A threonine sits among the methionine, phenylalanine and leucine side chains of one target helix, offering a hydroxyl on an otherwise greasy stretch. Arginines and lysines follow it along the chain. The target is an EF-hand domain-containing protein from teleost fish, possibly a single domain of it. All structures and binding changes here are computed, and none has been checked by measurement.

Target sequence: MAELQPNFTGPIVKYSMSRLEKAIVSMVEVFEGYATKDDKNRQLSGTELAELMKKELASPEFHGKVEPAVLQEAMTNLDKNHDGEINFREFSMFLATLARGYYRARNKGKGNKGKPDKPE

Starting binder, an 82-residue minibinder: SPELKEKEEAIEDMITMTKLFILFDTKDLKELRAELRQAPPSEIKRRRQLIRDIREDIQEIRELKEELRELKRELAEVRAQQ

Computed backbone of the complex, before any changes:
Amino acid sequence: MAELQPNFTGPIVKYSMSRLEKAIVSMVEVFEGYATKDDKNRQLSGTELAELMKKELASPEFHGKVEPAVLQEAMTNLDKNHDGEINFREFSMFLATLARGYYRARNKGKGNKGKPDKPE
Amino acid sequence: SPELKEKEEAIEDMITMTKLFILFDTKDLKELRAELRQAPPSEIKRRRQLIRDIREDIQEIRELKEELRELKRELAEVRAQQ
Repeated sequence: MAELQPNFTGPIVKYSMSRLEKAIVSMVEVFEGYATKDDKNRQLSGTELAELMKKELASPEFHGKVEPAVLQEAMTNLDKNHDGEINFREFSMFLATLARGYYRARNKGKGNKGKPDKPE
Repeated sequence: SPELKEKEEAIEDMITMTKLFILFDTKDLKELRAELRQAPPSEIKRRRQLIRDIREDIQEIRELKEELRELKRELAEVRAQQ
């Protein structure tokens, strides 16, 4: 559904979100959908995080990398006040870690294509 | 002071991120080593790529551990000023 929003910032232009904007919105919406406890201070319990991981990171590239033991240790590092829950800031750090891991995995096995070798 | 409290929280977040990077890279390294153990000797190109990937993970983990030590030192310094 396209919406035109006249405003003082420029010409009236029909916009669709970029791929990156959609990704950011999706991260927030996914968190909010699973962190249903206490609307004032949304936090994910360990159970809600496990459910989120199972449903939202089901593809082979992610599912095998977030085993229960790894997830438990990650929760220990994220849950600084040891109350068993994580807020959006902590969730964001976890997502960045997963994205970095995914990026690294995609570059493994490809060699040094497109990058000059450094002397060793 | 509010500046020192903000700096302390930022360092704590960086420590958490660095610990998570080490955790995931260590898991990846273990998987690569297992894959190398299973790769037939005749698969020369595959084995060479696995060795390169393993070396890269070892070096990255070493660098992250050095960064983690420095971050912990900085955290202690900031806490001592409060």

The binder's first helix lays Leu20, Leu23 and Phe24 across target Val70, Ala74, Leu78, Thr97 and Leu98. Its second helix presents acidic side chains to target Arg100, Arg104 and Lys108. Every swap is in the binder.

## Round 1: position 20

In simulations of the complex, the Leu20 to Ala variant is predicted to bind far less favorably than the starting design. Leu20 rests against target Ala74, Leu78 and Thr97, whereas the alanine variant finds no reliable binding pose. A methyl group is probably too small to fill this hydrophobic space. Leucine stays.

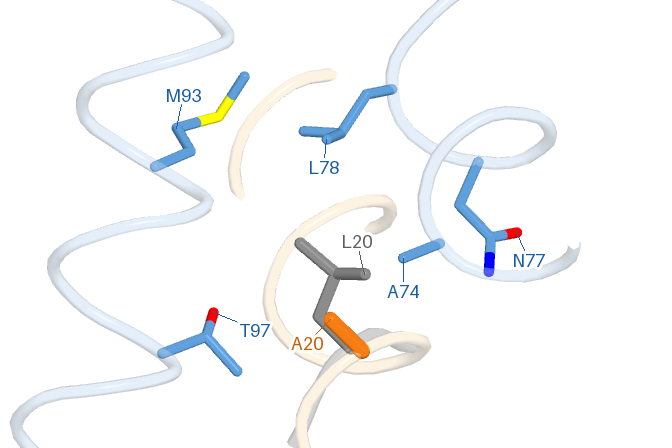
Leu20 to Ala overlaid on the earlier pose, with the old side chain gray, the new one orange, and target residues including Ala74, Leu78 and Thr97 blue. Dashes in these pictures mark polar contacts in a single prediction; the description keeps to bonds found in a majority of the models.

## Round 2: positions 53 and 56

Binding-wise, Asp53 to Asn with Glu56 to Asp is predicted to be an improvement. On the second helix, Asn53 keeps the aspartate's contact with target Lys108 and its hydrogen bond to the Gly109 backbone. Glu56 has no steady partner, and Asp56 only grazes target Arg104.

These local changes explain little. Farther away, binder Ser42 and Glu43 gain hydrogen bonds to the backbone of the target's tail, at Asp117 and Gly114 respectively, which may contribute. Both swaps enter the running best.

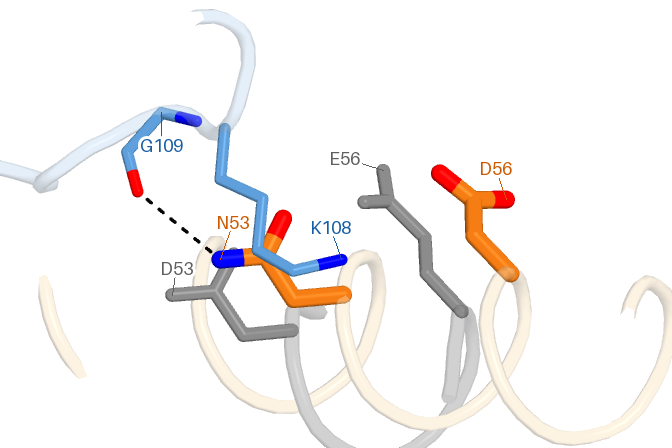
Asp53 to Asn and Glu56 to Asp, with target Lys108 and Gly109.

## Round 3: positions 45 and 57

For Lys45 to Asn with Asp57 to Trp, the computed verdict is detrimental. Lys45 touches and hydrogen-bonds to target Asp117, while Asn45 holds nothing steadily. Trp57 still lies against target Arg104 and Lys108 but cannot form the aspartate's salt bridges to them. Either loss could be responsible, and neither swap is kept.

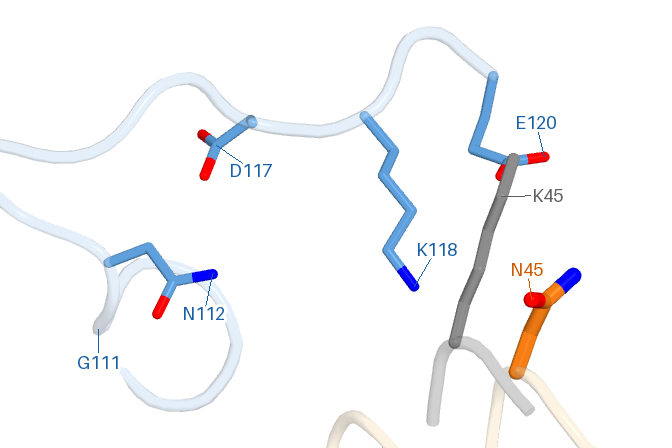
Lys45 to Asn, with target Gly111, Asn112 and Asp117.

## Round 4: position 28

Modelled with the target, the Asp28 to Glu variant is predicted to bind less favorably than the running best. The longer acid on the first helix keeps the salt bridge to target Lys108 and adds one to Arg104, so the local contacts do not explain the decline. The cost may lie elsewhere, since binder Ser42 and Glu43 lose their hydrogen bonds to the target's tail. Asp28 stays.

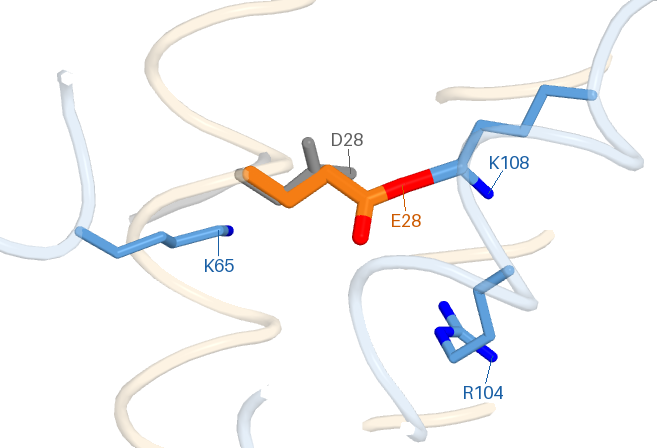
Asp28 to Glu, with target Lys65, Arg104 and Lys108.

## Round 5: positions 16 and 53

Predicted binding is impaired by Thr16 to Ser with Asn53 to Asp. Thr16, on the first helix, leans on target Lys80 and Met93; serine lacks its methyl group and only brushes them. The restored Asp53 still meets target Lys108 but misses the Gly109 hydrogen bond, and the tail bonds from binder Ser42 and Glu43 also go. The two effects cannot be separated, and both swaps are dropped.

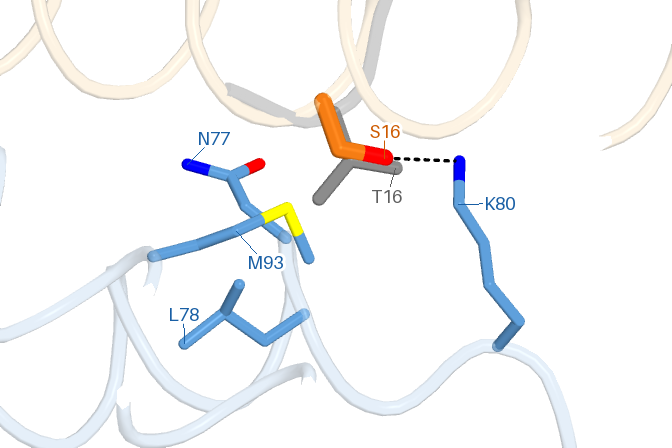
Thr16 to Ser, with target Asn77, Leu78, Lys80 and Met93.

## Round 6: position 24

The computed verdict on Phe24 to Trp is inconsequential. Phe24 sits against target Val70, Thr97 and Leu98. The larger indole keeps these, extends to Lys65, Ala74 and Phe94, and hydrogen-bonds to Thr97. Meanwhile, binder Thr16 loses target Met93 and binder Lys27 loses target Lys65, which may offset the gains. The running best is unchanged.

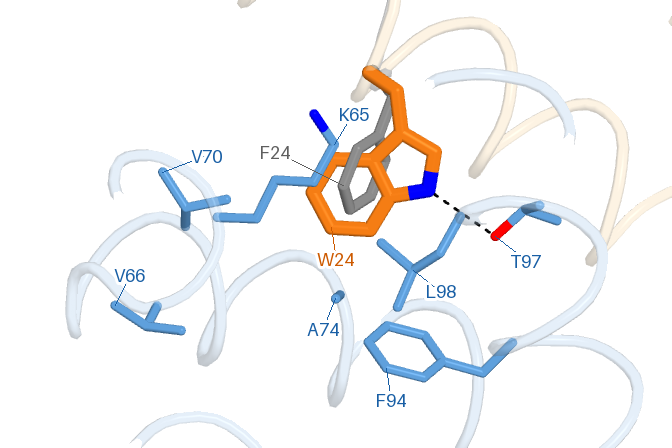
Phe24 to Trp, with target Lys65, Val70, Phe94, Thr97 and Leu98.

## Round 7: positions 16 and 57

In the simulated complex, Thr16 to Ala with Asp57 to Thr is expected to bind far less favorably than the running best. No dependable pose emerges, so the new contacts are unknown. Alanine offers less surface to target Lys80 and Met93, and threonine has no charge to pair with target Arg104 and Lys108. Either could matter, and both are discarded.

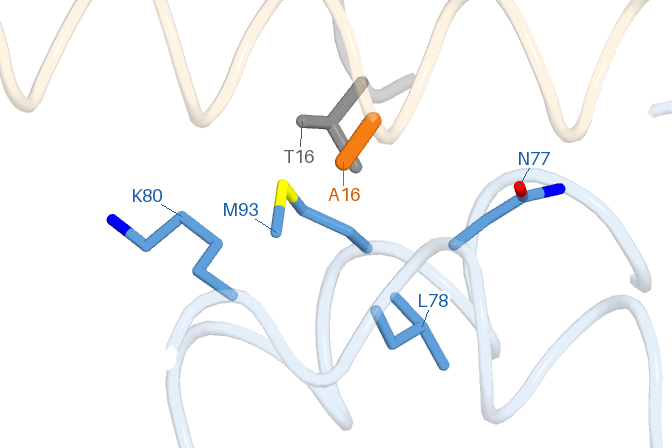
Thr16 to Ala, with target Asn77, Leu78, Lys80 and Met93.

## Round 8: positions 46 and 64

Binding-wise, Arg46 to His with Leu64 to Phe is predicted to change little. His46 preserves the backbone hydrogen bond to target Gly111 and relieves the arginine's like-charge approach to Lys113. Phe64 settles against target Arg100, which leucine hardly reaches. Both look helpful, but binder Lys27 loses contact with target Lys65 and Glu67, perhaps cancelling the benefit. Neither is carried forward.

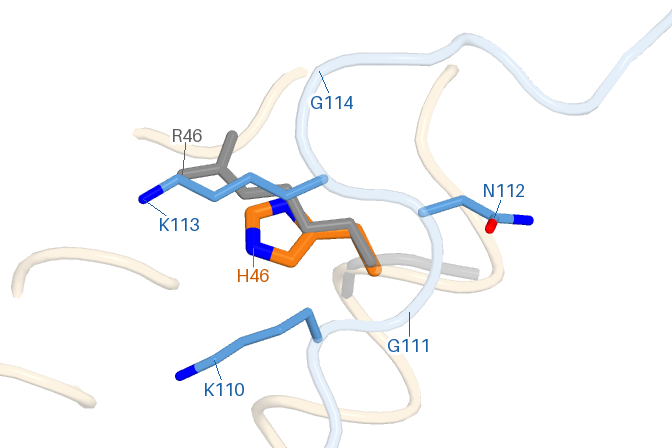
Arg46 to His, with target Gly111, Asn112 and Lys113.

## Round 9: position 57

For Asp57 to Gln, the predicted verdict is strongly detrimental. The aspartate forms salt bridges with target Arg104 and Lys108, and with glutamine the binder cannot be placed with confidence. This lone swap isolates the position. An amide can hydrogen-bond but is neutral, so the likely need is a negative charge beside those basic side chains. Asp57 stays.

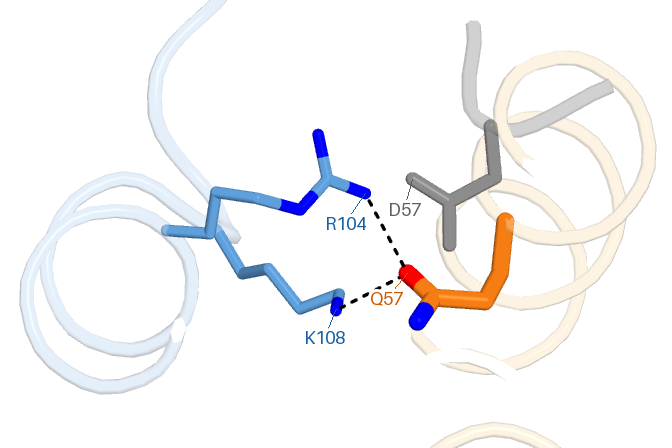
Asp57 to Gln, with target Arg104 and Lys108.

## Round 10: positions 25 and 45

Simulated with the target, Asp25 to Gln with Lys45 to Thr is predicted to bind less favorably than the running best. Asp25, on the first helix, forms salt bridges with target Arg100 and Arg104. Gln25 manages only a hydrogen bond to the former and simple contact with the latter. Thr45 gives up the lysine's hold on target Asp117 and merely skims the tail. Lost charge pairing and a looser tail are both plausible causes, and the pair is dropped.

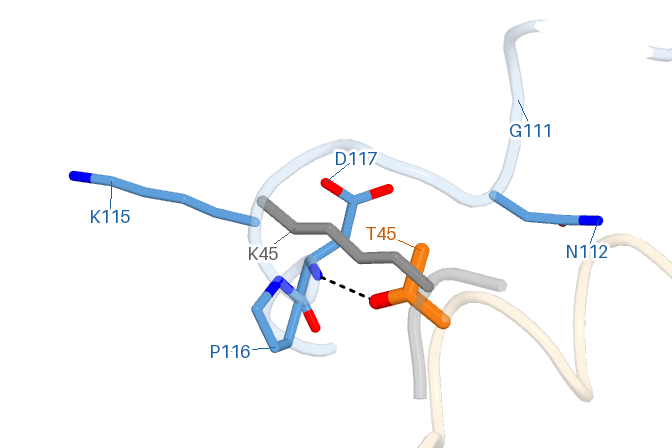
Lys45 to Thr, with target Gly111, Asn112 and Asp117.

## Round 11: positions 27 and 32

Predicted binding is greatly improved by Lys27 to Val with Leu32 to Trp, both on the first helix. Lys27 lies along target Lys65, Glu67 and Val70. Valine fits against Gly64, Lys65 and Val70 without bringing a positive charge near the target lysine. Trp32 presses against target Lys108, which Leu32 only grazes in the running best.

An indole is a good partner for a lysine's long side chain, so closer nonpolar packing at either site could explain the gain. It comes even though binder Asp28 loses its salt bridge to target Lys108. Both swaps join the running best, their separate shares unknown.

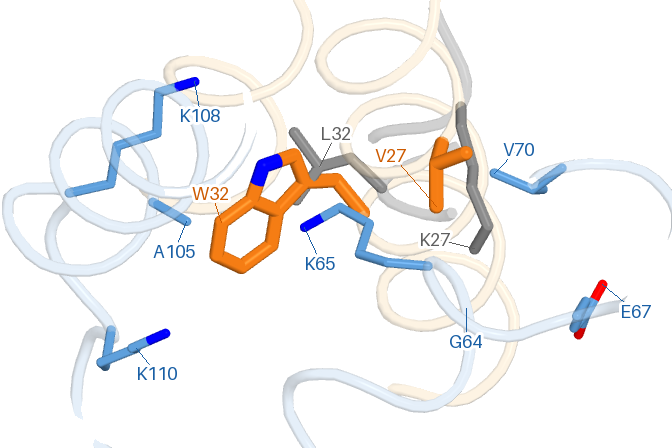
Lys27 to Val and Leu32 to Trp, with target Gly64, Lys65, Val70, Ala105 and Lys108.

## Round 12: positions 23 and 57

The computed verdict on Leu23 to Val with Asp57 to Ala is strongly detrimental. Leu23 covers target Val70, Glu73 and Ala74, and Asp57 pairs with target Arg104 and Lys108; the variant has no trustworthy pose to compare. Given round 9, losing the acid may be enough, so the shorter valine cannot be judged separately. Neither swap is kept.

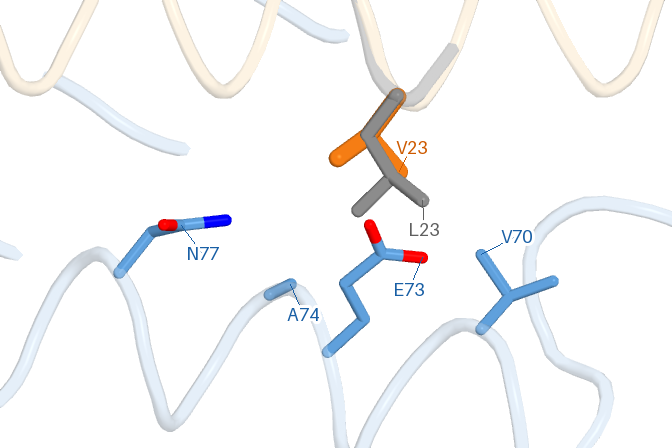
Leu23 to Val, with target Val70, Glu73, Ala74 and Asn77.

## Round 13: positions 31 and 57

In the modelled complex, Glu31 to Tyr with Asp57 to Gly is expected to bind far less favorably than the running best. Where Glu31 scarcely meets target Gly64, tyrosine rests on it and hydrogen-bonds to Glu67. Gly57, however, forfeits the salt bridges to target Arg104 and Lys108, and glycine also tends to destabilize helices. That loss probably outweighs anything the tyrosine adds. Both are set aside.

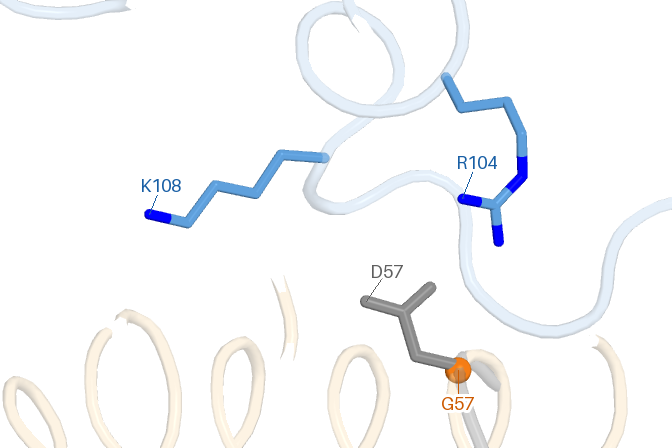
Asp57 to Gly, with target Arg104 and Lys108.

## Round 14: position 24

Binding-wise, Phe24 to Trp is predicted to improve on the running best. Phe24 now touches target Lys65, Phe94, Thr97 and Leu98. Tryptophan retains them all, adds Val70, and hydrogen-bonds to Thr97, which a phenyl ring cannot do in the same way.

The same swap makes no clear difference in round 6. The two backgrounds differ only by binder Val27 and Trp32, so these may let the larger ring settle without disturbing its neighbors. Trp24 is carried forward.

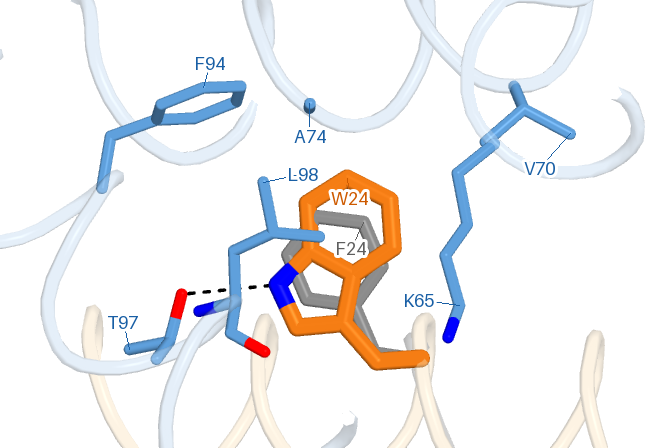
Phe24 to Trp, with target Lys65, Val70, Phe94, Thr97 and Leu98.

## Round 15: positions 16 and 24

For Thr16 to Asp with Trp24 to Ile, the predicted verdict is strongly detrimental. Position 16 trades its current contact with target Leu78 for a salt bridge to Lys80. Ile24 reaches only target Lys65 and Leu98, abandoning Val70, Phe94 and Thr97 along with the hydrogen bond. The underfilled pocket seems the likelier cause, though a charge beside the hydrophobic patch may also hurt. Both swaps are dropped.

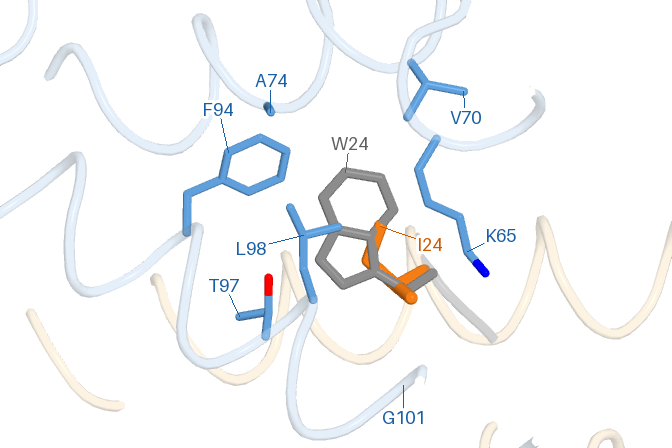
Trp24 to Ile, with target Lys65, Val70, Phe94, Thr97 and Leu98.

## Round 16: positions 27 and 64

In simulations, Val27 to Asp with Leu64 to Trp is predicted to bind far less favorably than the running best. Asp27 gains a salt bridge to target Lys65 but loses the valine's fit against Gly64, Lys65 and Val70. Trp64 lies against target Arg100, which leucine only brushes. Phenylalanine does likewise in the neutral pair of round 8, so suspicion falls on position 27, without proof. Neither is kept.

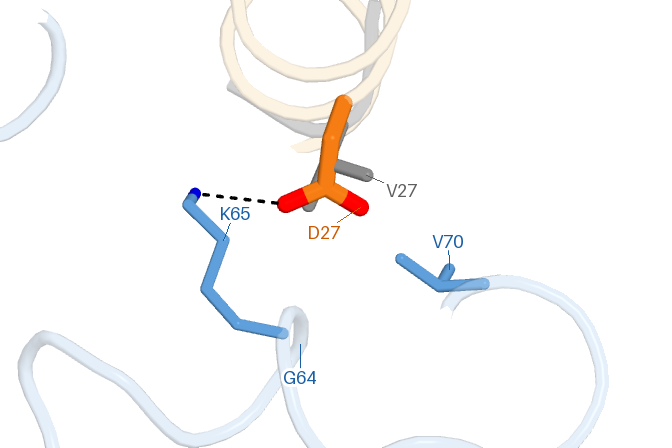
Val27 to Asp, with target Gly64, Lys65 and Val70.

## Round 17: position 20

Predicted binding is essentially unchanged by Leu20 to Met. Methionine keeps the leucine's contacts with target Ala74, Asn77, Leu78 and Thr97, and also reaches Phe94. Together with the alanine result, this suggests that the site needs hydrophobic bulk and that leucine already supplies enough. Leu20 stays.

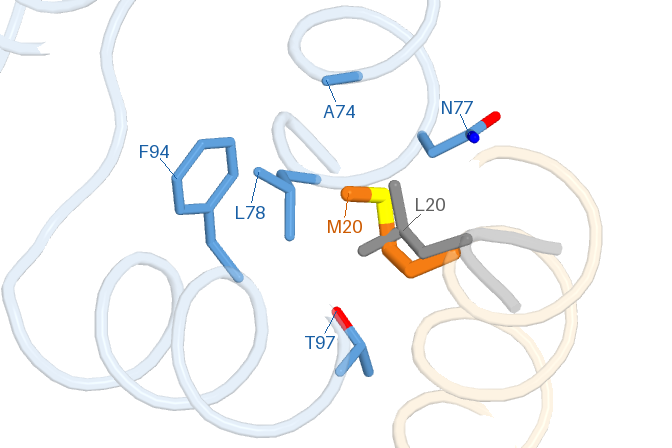
Leu20 to Met, with target Ala74, Asn77, Leu78, Phe94 and Thr97.

## The final design

The overall best is the round 14 design, predicted to bind far better than the start. It carries Phe24 to Trp, Lys27 to Val, Leu32 to Trp, Asp53 to Asn and Glu56 to Asp. In its confidently modelled interface, binder Asp56 joins Asp57 in pairing with target Arg104 and Lys108.

Final sequence: SPELKEKEEAIEDMITMTKLFILWDTVDLKEWRAELRQAPPSEIKRRRQLIRNIRDDIQEIRELKEELRELKRELAEVRAQQ

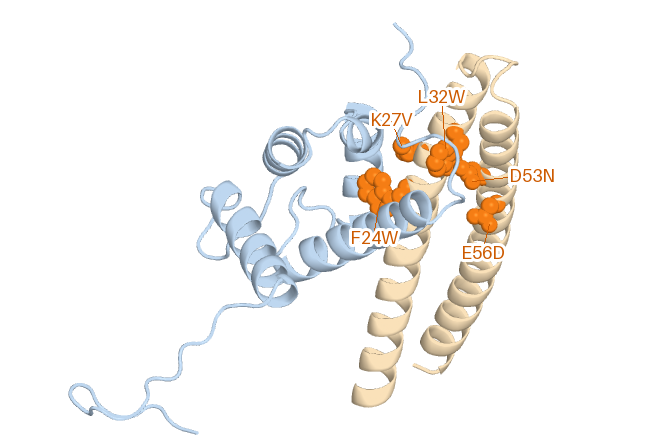
The whole final complex, with the target pale blue, the binder pale orange, and side chains that differ from the start as orange spheres.

## What this target wants

On the binder's first helix, the predictions favor substantial hydrophobic side chains. Position 20 takes leucine or methionine against target Ala74, Leu78 and Thr97. Valine at 27 and tryptophan at 32 are favored as a pair, and with them in place, position 24 prefers tryptophan, which spans the pocket and hydrogen-bonds to target Thr97.

Opposite target Arg100, Arg104 and Lys108, the predictions favor acids. The clearest case is binder Asp57, since every variant lacking it fares worse, and position 28 prefers aspartate to glutamate. Support for binder Asp25, for Asn53 with Asp56, and for keeping Thr16 and Lys45 comes only from paired swaps.

The predictions argue against shrinking position 20 or neutralizing position 57 and, less directly, against a smaller aliphatic residue at 24 or an acid at 27. They give no reason to trade close packing or established hydrogen bonds for an extra salt bridge.